Minibinder substitutions against a DUF5640 domain protein

Target, a DUF5640 domain-containing protein from unclassified Candidatus Epulonipiscium: MHKILLAATIIIISFYLINSHNTPDIVGTWYSEETGEKIIFNENGSVELENVNYIPKYEIITPTKMIYTINNQVFEMNFRIEDNQLYWGISEPEIFSKKKGE

Starting binder, 79 residues: MKLRLSDVTLEEIRELAAEFREERKQGIRGPTKLAGKAWALYNGIEYDEDKWEEYAEKAGDWQAVDAMFQILEEKLAAQ

The two are predicted to dock like this:
């Protein structure tokens, strides 16, 4: 029996669940301030994009970092939410707002 | 035209990334040569302009392309 592996798995799952509860509310619809493009982060870990035929996934790993998976490519993305704006990207994050054009 | 990451400077990658951001601002969507360059260079593949569409289709969405350019910038800046 792999009690140590089970315990480690529970700890990993618990850490993920706790971080999801303590993570800034990224779930919802955001619009790029630069381009107006819509991106939706769903609570189930999927991401909805305009005009594409695939559904990316995201997984919060810290309060400021996520794993973003798209088209079999995996990126460690930084994010933070300040003043109803989402900053999301790598070194030069893109700024998103809750309202289109605002 | 052919391009390998070993032939590209940090400034050149920054110029490509800025040009890609400009395409997005102008409303250009779908596969582009810049997306193809990002994908090829990010994956260590020589960019062959005659195959640009194949590379661009593999790159995915524009957020993925922006991430690829930023990672390339970080990689070259650390050298």
């Amino acid at each position: 029996m792999h009690k140590i592996l089970l315990a480690a798995t529970i700890i990993i799952i618990s850490f993920y669940l706790i971080n999801s509860h303590n993570t800034p509310d990224i779930v919802g619809t955001w619009y790029s301030e630069e381009t107006g493009e819509k991106i939706i982060f769903n609570e189930n870990g999927s991401v909805e994009l305009e005009n594409v035929n695939y559904i990316p996934k995201y997984e919060i790993i810290t309060p400021t970092k996520m794993i973003y998976t798209i088209n079999n490519q995996v990126f460690e993305m930084n994010f933070r939410i300040e003043d109803n704006q989402l900053y999301w990207g790598i070194s030069e994050p893109e700024i998103f707002s809750k309202k289109k054009g605002e | 035209m052919k391009l390998r990451l070993s032939d590209v400077t940090l400034e050149e990658i920054r110029e490509l990334a800025a040009e890609f951001r400009e395409e997005r601002k102008q409303g250009i969507r779908g596969p582009t040569k810049l997306a193809g360059k990002a994908w090829a260079l990010y994956n260590g593949i020589e960019y062959d302009e005659d195959k640009w569409e194949e590379y661009a289709e593999k790159a995915g969405d524009w957020q993925a392309v922006d991430a690829m350019f930023q990672i390339l910038e970080e990689k070259l800046a650390a050298q």

The site consists of target strands bearing Tyr68, Phe75, Trp88 and the acidic Glu37 and Glu94, bordered by loops carrying Glu34, Leu49 and Ile90 to Glu92. The helical binder meets it mainly through helices 1 and 4 and the loop before helix 4. All structures and binding effects here are model predictions, so experiments could show something different. Substitutions are always in the binder.

The first variant changes Arg21 to Ser in helix 1, where the arginine hydrogen-bonds to the backbone of target Glu92. The substitution is predicted to be neutral. Ser21 also hydrogen-bonds to Glu92, and binder Arg24 and Lys25 engage that residue as Arg24 gives up its salt bridges. This reshuffling may offset the loss, and the starting design stays.

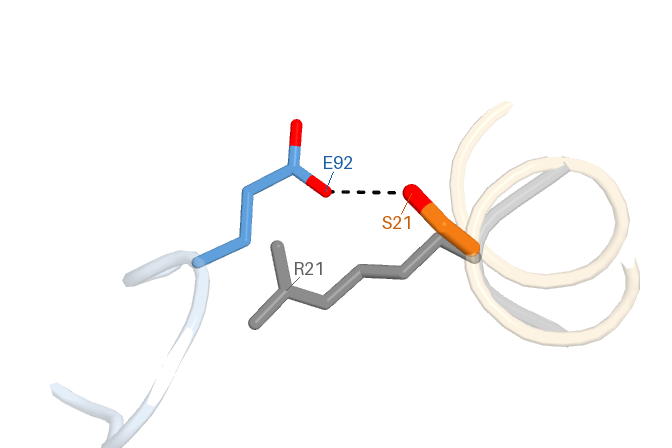
Arg21 to Ser near target Glu92, with the old binder overlaid on the new pose and the old side chain gray, the new orange and target residues blue. Only one of the repeated predictions is pictured each time, with dashes for its possible hydrogen bonds; the text goes by what most predictions agree on, which may be fewer bonds.

Gln63 in helix 4 packs against target Trp88. Changing it to Asn is predicted to weaken binding, and the model cannot place this variant reliably. A shorter amide may suit these largely hydrophobic surroundings poorly.

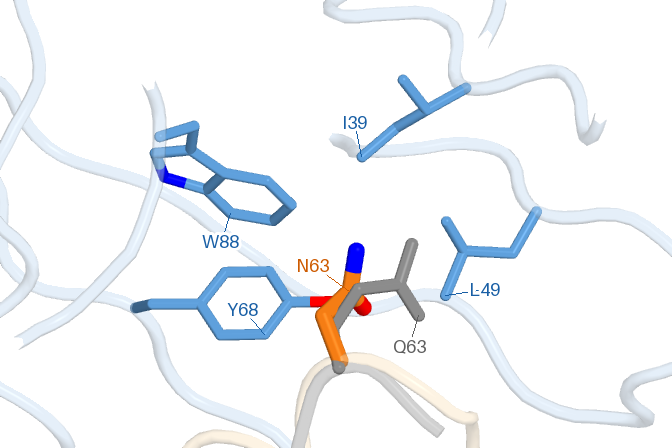
Gln63 to Asn, with target Ile39, Leu49, Tyr68 and Trp88.

Arg24 to Thr replaces a helix 1 residue that lies against target Thr35 and forms salt bridges with Glu37 and Glu94. The result is predicted to be deleterious, with no dependable bound arrangement. Lost charge pairing may contribute, as may threonine's poor fit to helices.

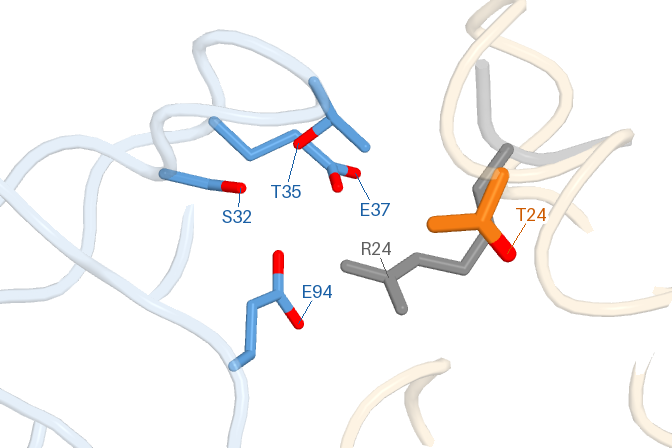
Arg24 to Thr, overlaid on the earlier pose, with target Thr35, Glu37 and Glu94.

Next door, Lys25 rests against target Glu34. With Lys25 to Asn, the binder is predicted to bind more weakly, and its position becomes uncertain. A long, positive side chain probably complements this acidic loop better than a short, neutral one.

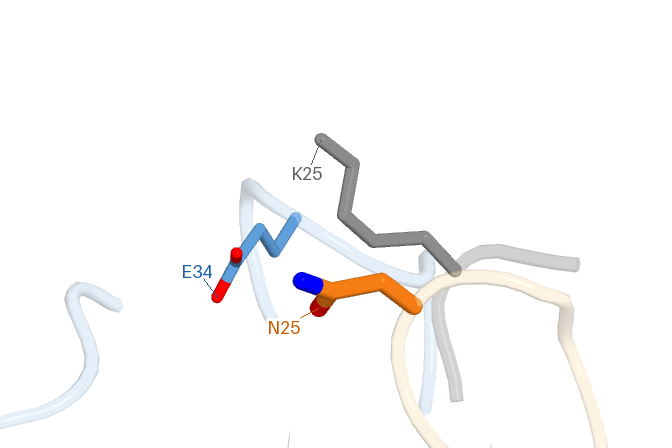
Lys25 to Asn beside target Glu34.

Asp61 to Tyr alters the loop before helix 4, where the aspartate touches target Leu49, Tyr54 and Ile70 and hydrogen-bonds to Tyr68. Predicted binding is about the same. The ring packs against target Leu49, Val52 and Tyr54 and keeps a backbone hydrogen bond to Tyr54, perhaps compensating for the lost Tyr68 bond. Asp61 is retained.

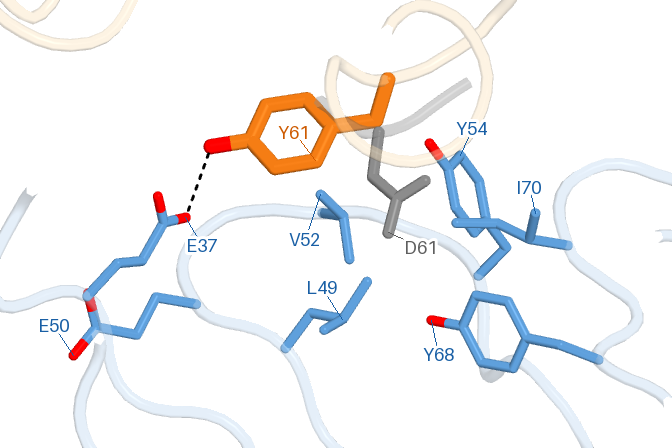
Asp61 to Tyr, with target Leu49, Val52, Tyr54, Tyr68 and Ile70.

Arg24 to Ala takes away the side chain that pairs with target Glu37 and Glu94. This is predicted to be neutral, so Arg24 stays. Ala24 only grazes target Glu34, but binder Arg29 gains a salt bridge there, and binder Asp66 no longer sits close to target Glu94. The Arg24 salt bridges thus appear dispensable, and alanine's preference for helices may explain why it fares better than threonine.

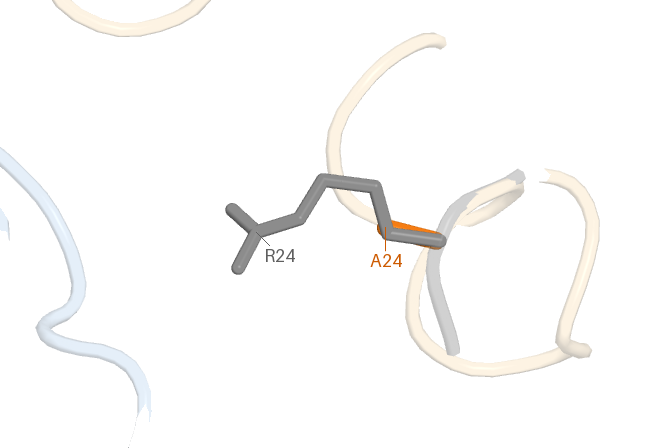
Arg24 to Ala, with the old binder overlaid on the new pose and no target residue close enough to draw.

Lys25, the neighbor of target Glu34, next becomes Arg. The variant is predicted to bind about as tightly as before and is not carried forward. Arg25 forms a salt bridge with Glu34, while binder Asp61 loses its backbone bond to target Tyr54. Either long, basic residue seems to serve.

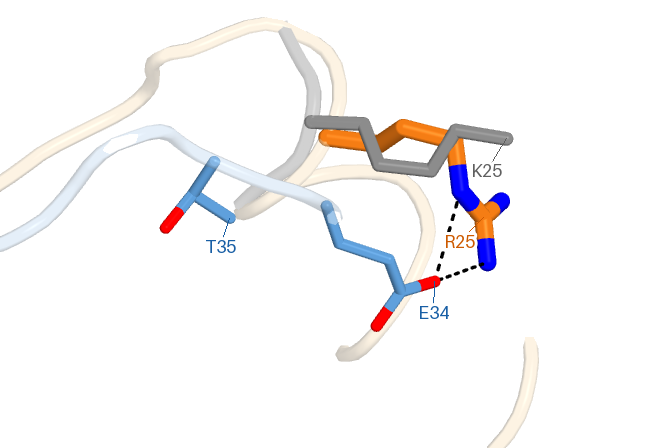
Lys25 to Arg, with target Glu34 and Thr35.

In helix 4, Gln70 hydrogen-bonds to the backbone of target Ile90, Ser91 and Glu92 and packs against that loop. Gln70 to Asp is predicted to be deleterious, and no convincing complex emerges. Aspartate may be too short to reach the same backbone groups.

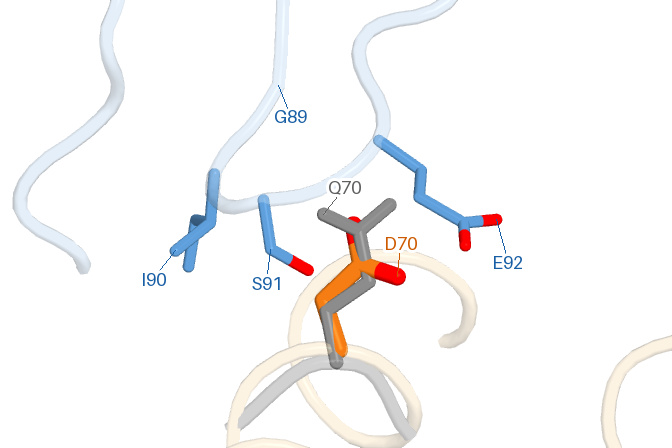
Gln70 to Asp, with target Gly89 through Glu92.

Asn43 to Leu changes a helix 2 residue that only brushes target Gln73. Weaker binding is predicted, without a trustworthy pose. So slight an original contact does not explain the result.

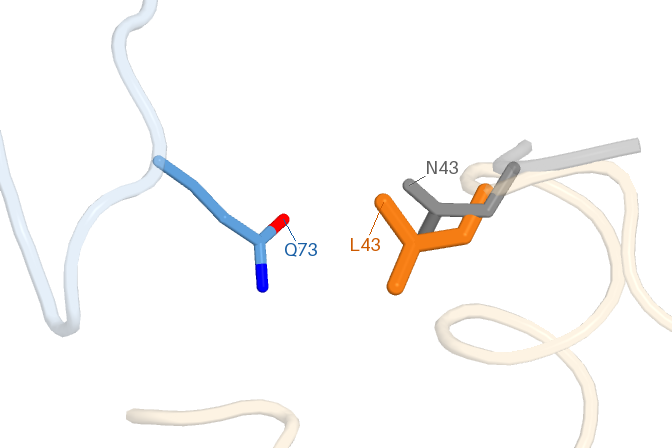
Asn43 to Leu near target Gln73.

Ala64, early in helix 4, sits against target Phe75. Ala64 to Pro is predicted to bind more weakly, and the model is unsure how it docks. Proline's ring may crowd this contact or distort the helix.

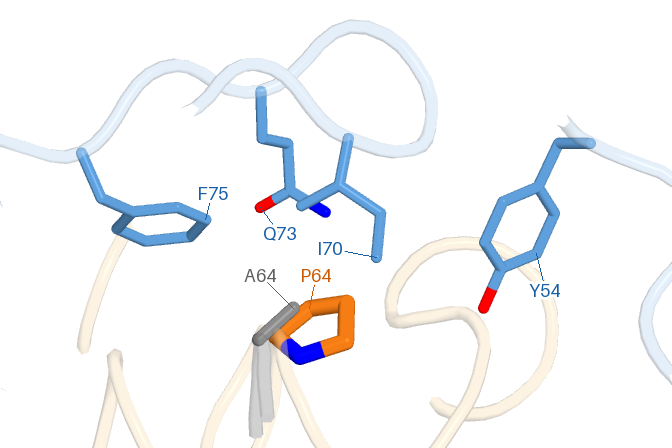
Ala64 to Pro, with target Tyr54, Ile70, Gln73 and Phe75.

Asp66 to Gln changes a helix 4 residue whose negative charge lies near that of target Glu94. This variant is predicted to bind much more tightly and becomes the best design so far. Gln66 makes no lasting target contact, and binder Arg21 loses its bond to the target Glu92 backbone. The gain therefore probably comes from relieving repulsion.

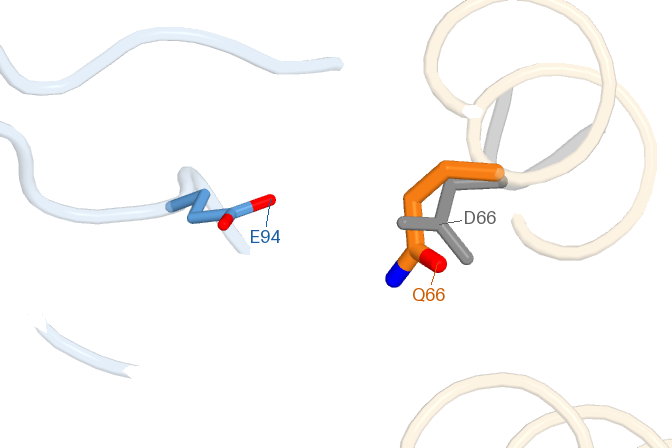
Asp66 to Gln near target Glu94.

With Gln66 in place, Gln70 to Glu changes the residue that grips the target loop from Ile90 to Glu92. It is predicted to be beneficial and is carried forward. Glu70 keeps the backbone hydrogen bonds to Ile90 and Ser91 and the packing on Ile90, but releases Glu92. Elsewhere, binder Arg29, Glu57 and Gln63 gain contacts with target Asn51, Asn53 and Met77, respectively. Unlike aspartate, glutamate preserves glutamine's reach, and its carboxylate may accept backbone hydrogen bonds more strongly.

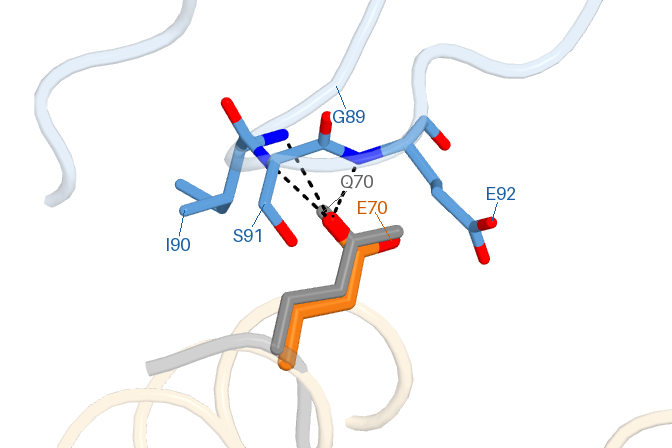
Gln70 to Glu, with target Gly89 through Glu92.

In the best design so far, Gln63 packs against target Tyr68, Met77 and Trp88. Gln63 to Leu is predicted to weaken binding. Leu63 touches target Ile39, Tyr68 and Trp88, while binder Ala67 trades target Ile90 for Met77 and the Glu57 hydrogen bond disappears. Leucine's shape may nudge helix 4 out of position.

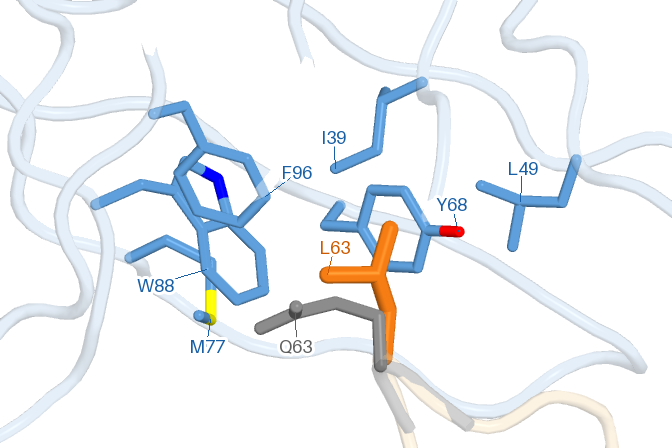
Gln63 to Leu, with target Ile39, Tyr68, Met77 and Trp88.

Arg24, now packed against target Thr35 and Glu37 and still paired with Glu37 and Glu94, is changed to Tyr. The variant is predicted to bind far more weakly, and its placement is unreliable. Since alanine was tolerated earlier, a bulky ring among the target's glutamates is a likelier cause than lost charge alone.

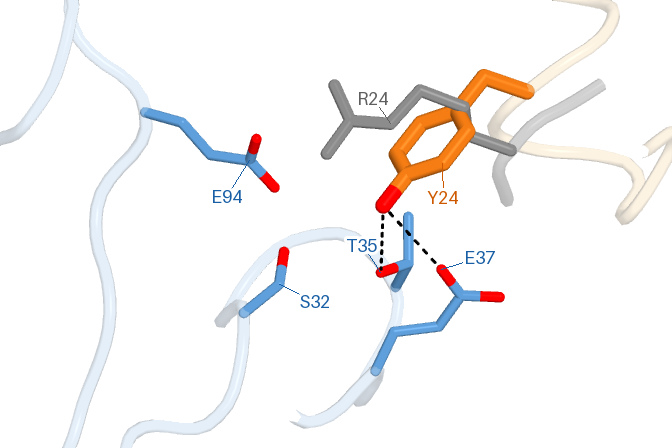
Arg24 to Tyr, with target Thr35, Glu37 and Glu94.

Gln63 to Val again replaces the glutamine lying against target Tyr68, Met77 and Trp88. Tighter binding is predicted, making this the best design so far. Val63 packs against target Leu49, Tyr68 and Trp88. The Glu57 hydrogen bond is lost here too, but binder Ala67 stays on target Ile90. Given the asparagine and leucine results, the pocket seems to prefer a side chain both compact and nonpolar.

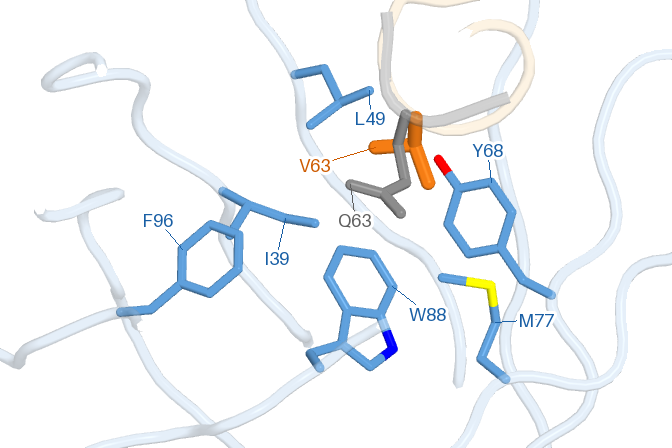
Gln63 to Val, with target Leu49, Tyr68, Met77 and Trp88.

Leu34 to Phe changes a helix 2 residue with no persistent target contact. The predicted effect is neutral, and Leu34 is kept. Phe34 also stays clear of the target, which probably explains the tolerance, although binder Glu70 gains a bond to the target Glu92 backbone and binder Ile71 leaves target Ile90.

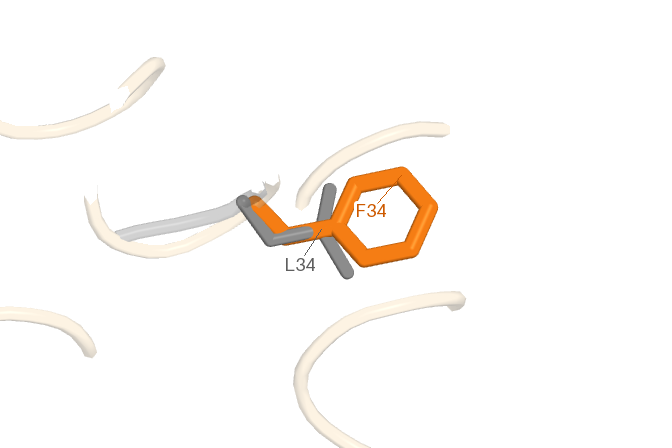
Leu34 to Phe, with no target residue close enough to draw.

The best design overall combines Asp66 to Gln, Gln70 to Glu and Gln63 to Val. It has a confidently modelled interface and is predicted to bind much more tightly than the starting binder.

Final sequence: MKLRLSDVTLEEIRELAAEFREERKQGIRGPTKLAGKAWALYNGIEYDEDKWEEYAEKAGDWVAVQAMFEILEEKLAAQ

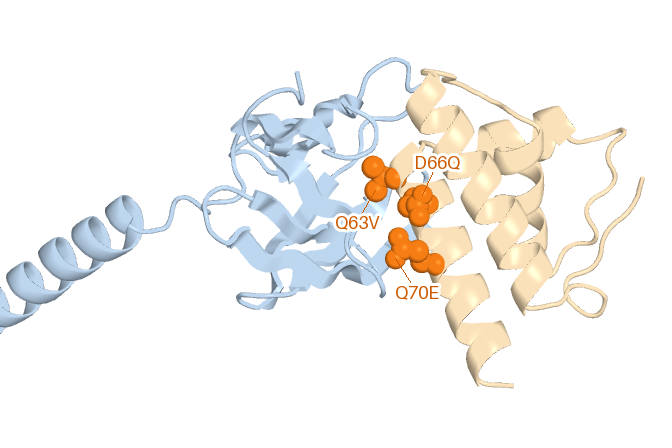
The final complex, with the target pale blue, the binder pale orange and the substituted side chains as orange spheres.

Against this target, the predictions favor a hydrophobic core centered on helix 4. A compact nonpolar residue at binder position 63 fits against target Leu49, Tyr68 and Trp88. Binder Tyr42, Ala64, Ala67, Met68 and Ile71 cover target Phe75, with Ala67 and Ile71 also meeting Ile90, though of these only position 64 was varied. Binder Asp61 and Trp62 extend the packing over target Leu49, and position 61 also accepts tyrosine.

Around this core, the predictions favor a long hydrogen-bond acceptor at binder position 70, preferably glutamate, to reach the backbone of target Ile90 and Ser91. Removing the negative charge at binder position 66, beside target Glu94, gives the largest predicted gain. Binder Arg21, Arg24 and Lys25 complement the acidic patch of target Glu34, Glu37 and Glu94. Position 25 does best with lysine or arginine, whereas the starting design tolerates serine at 21 or alanine at 24.

The predictions argue against threonine or tyrosine at binder position 24, asparagine at 25, leucine at 43, asparagine or leucine at 63, proline at 64, and aspartate at 66 or 70.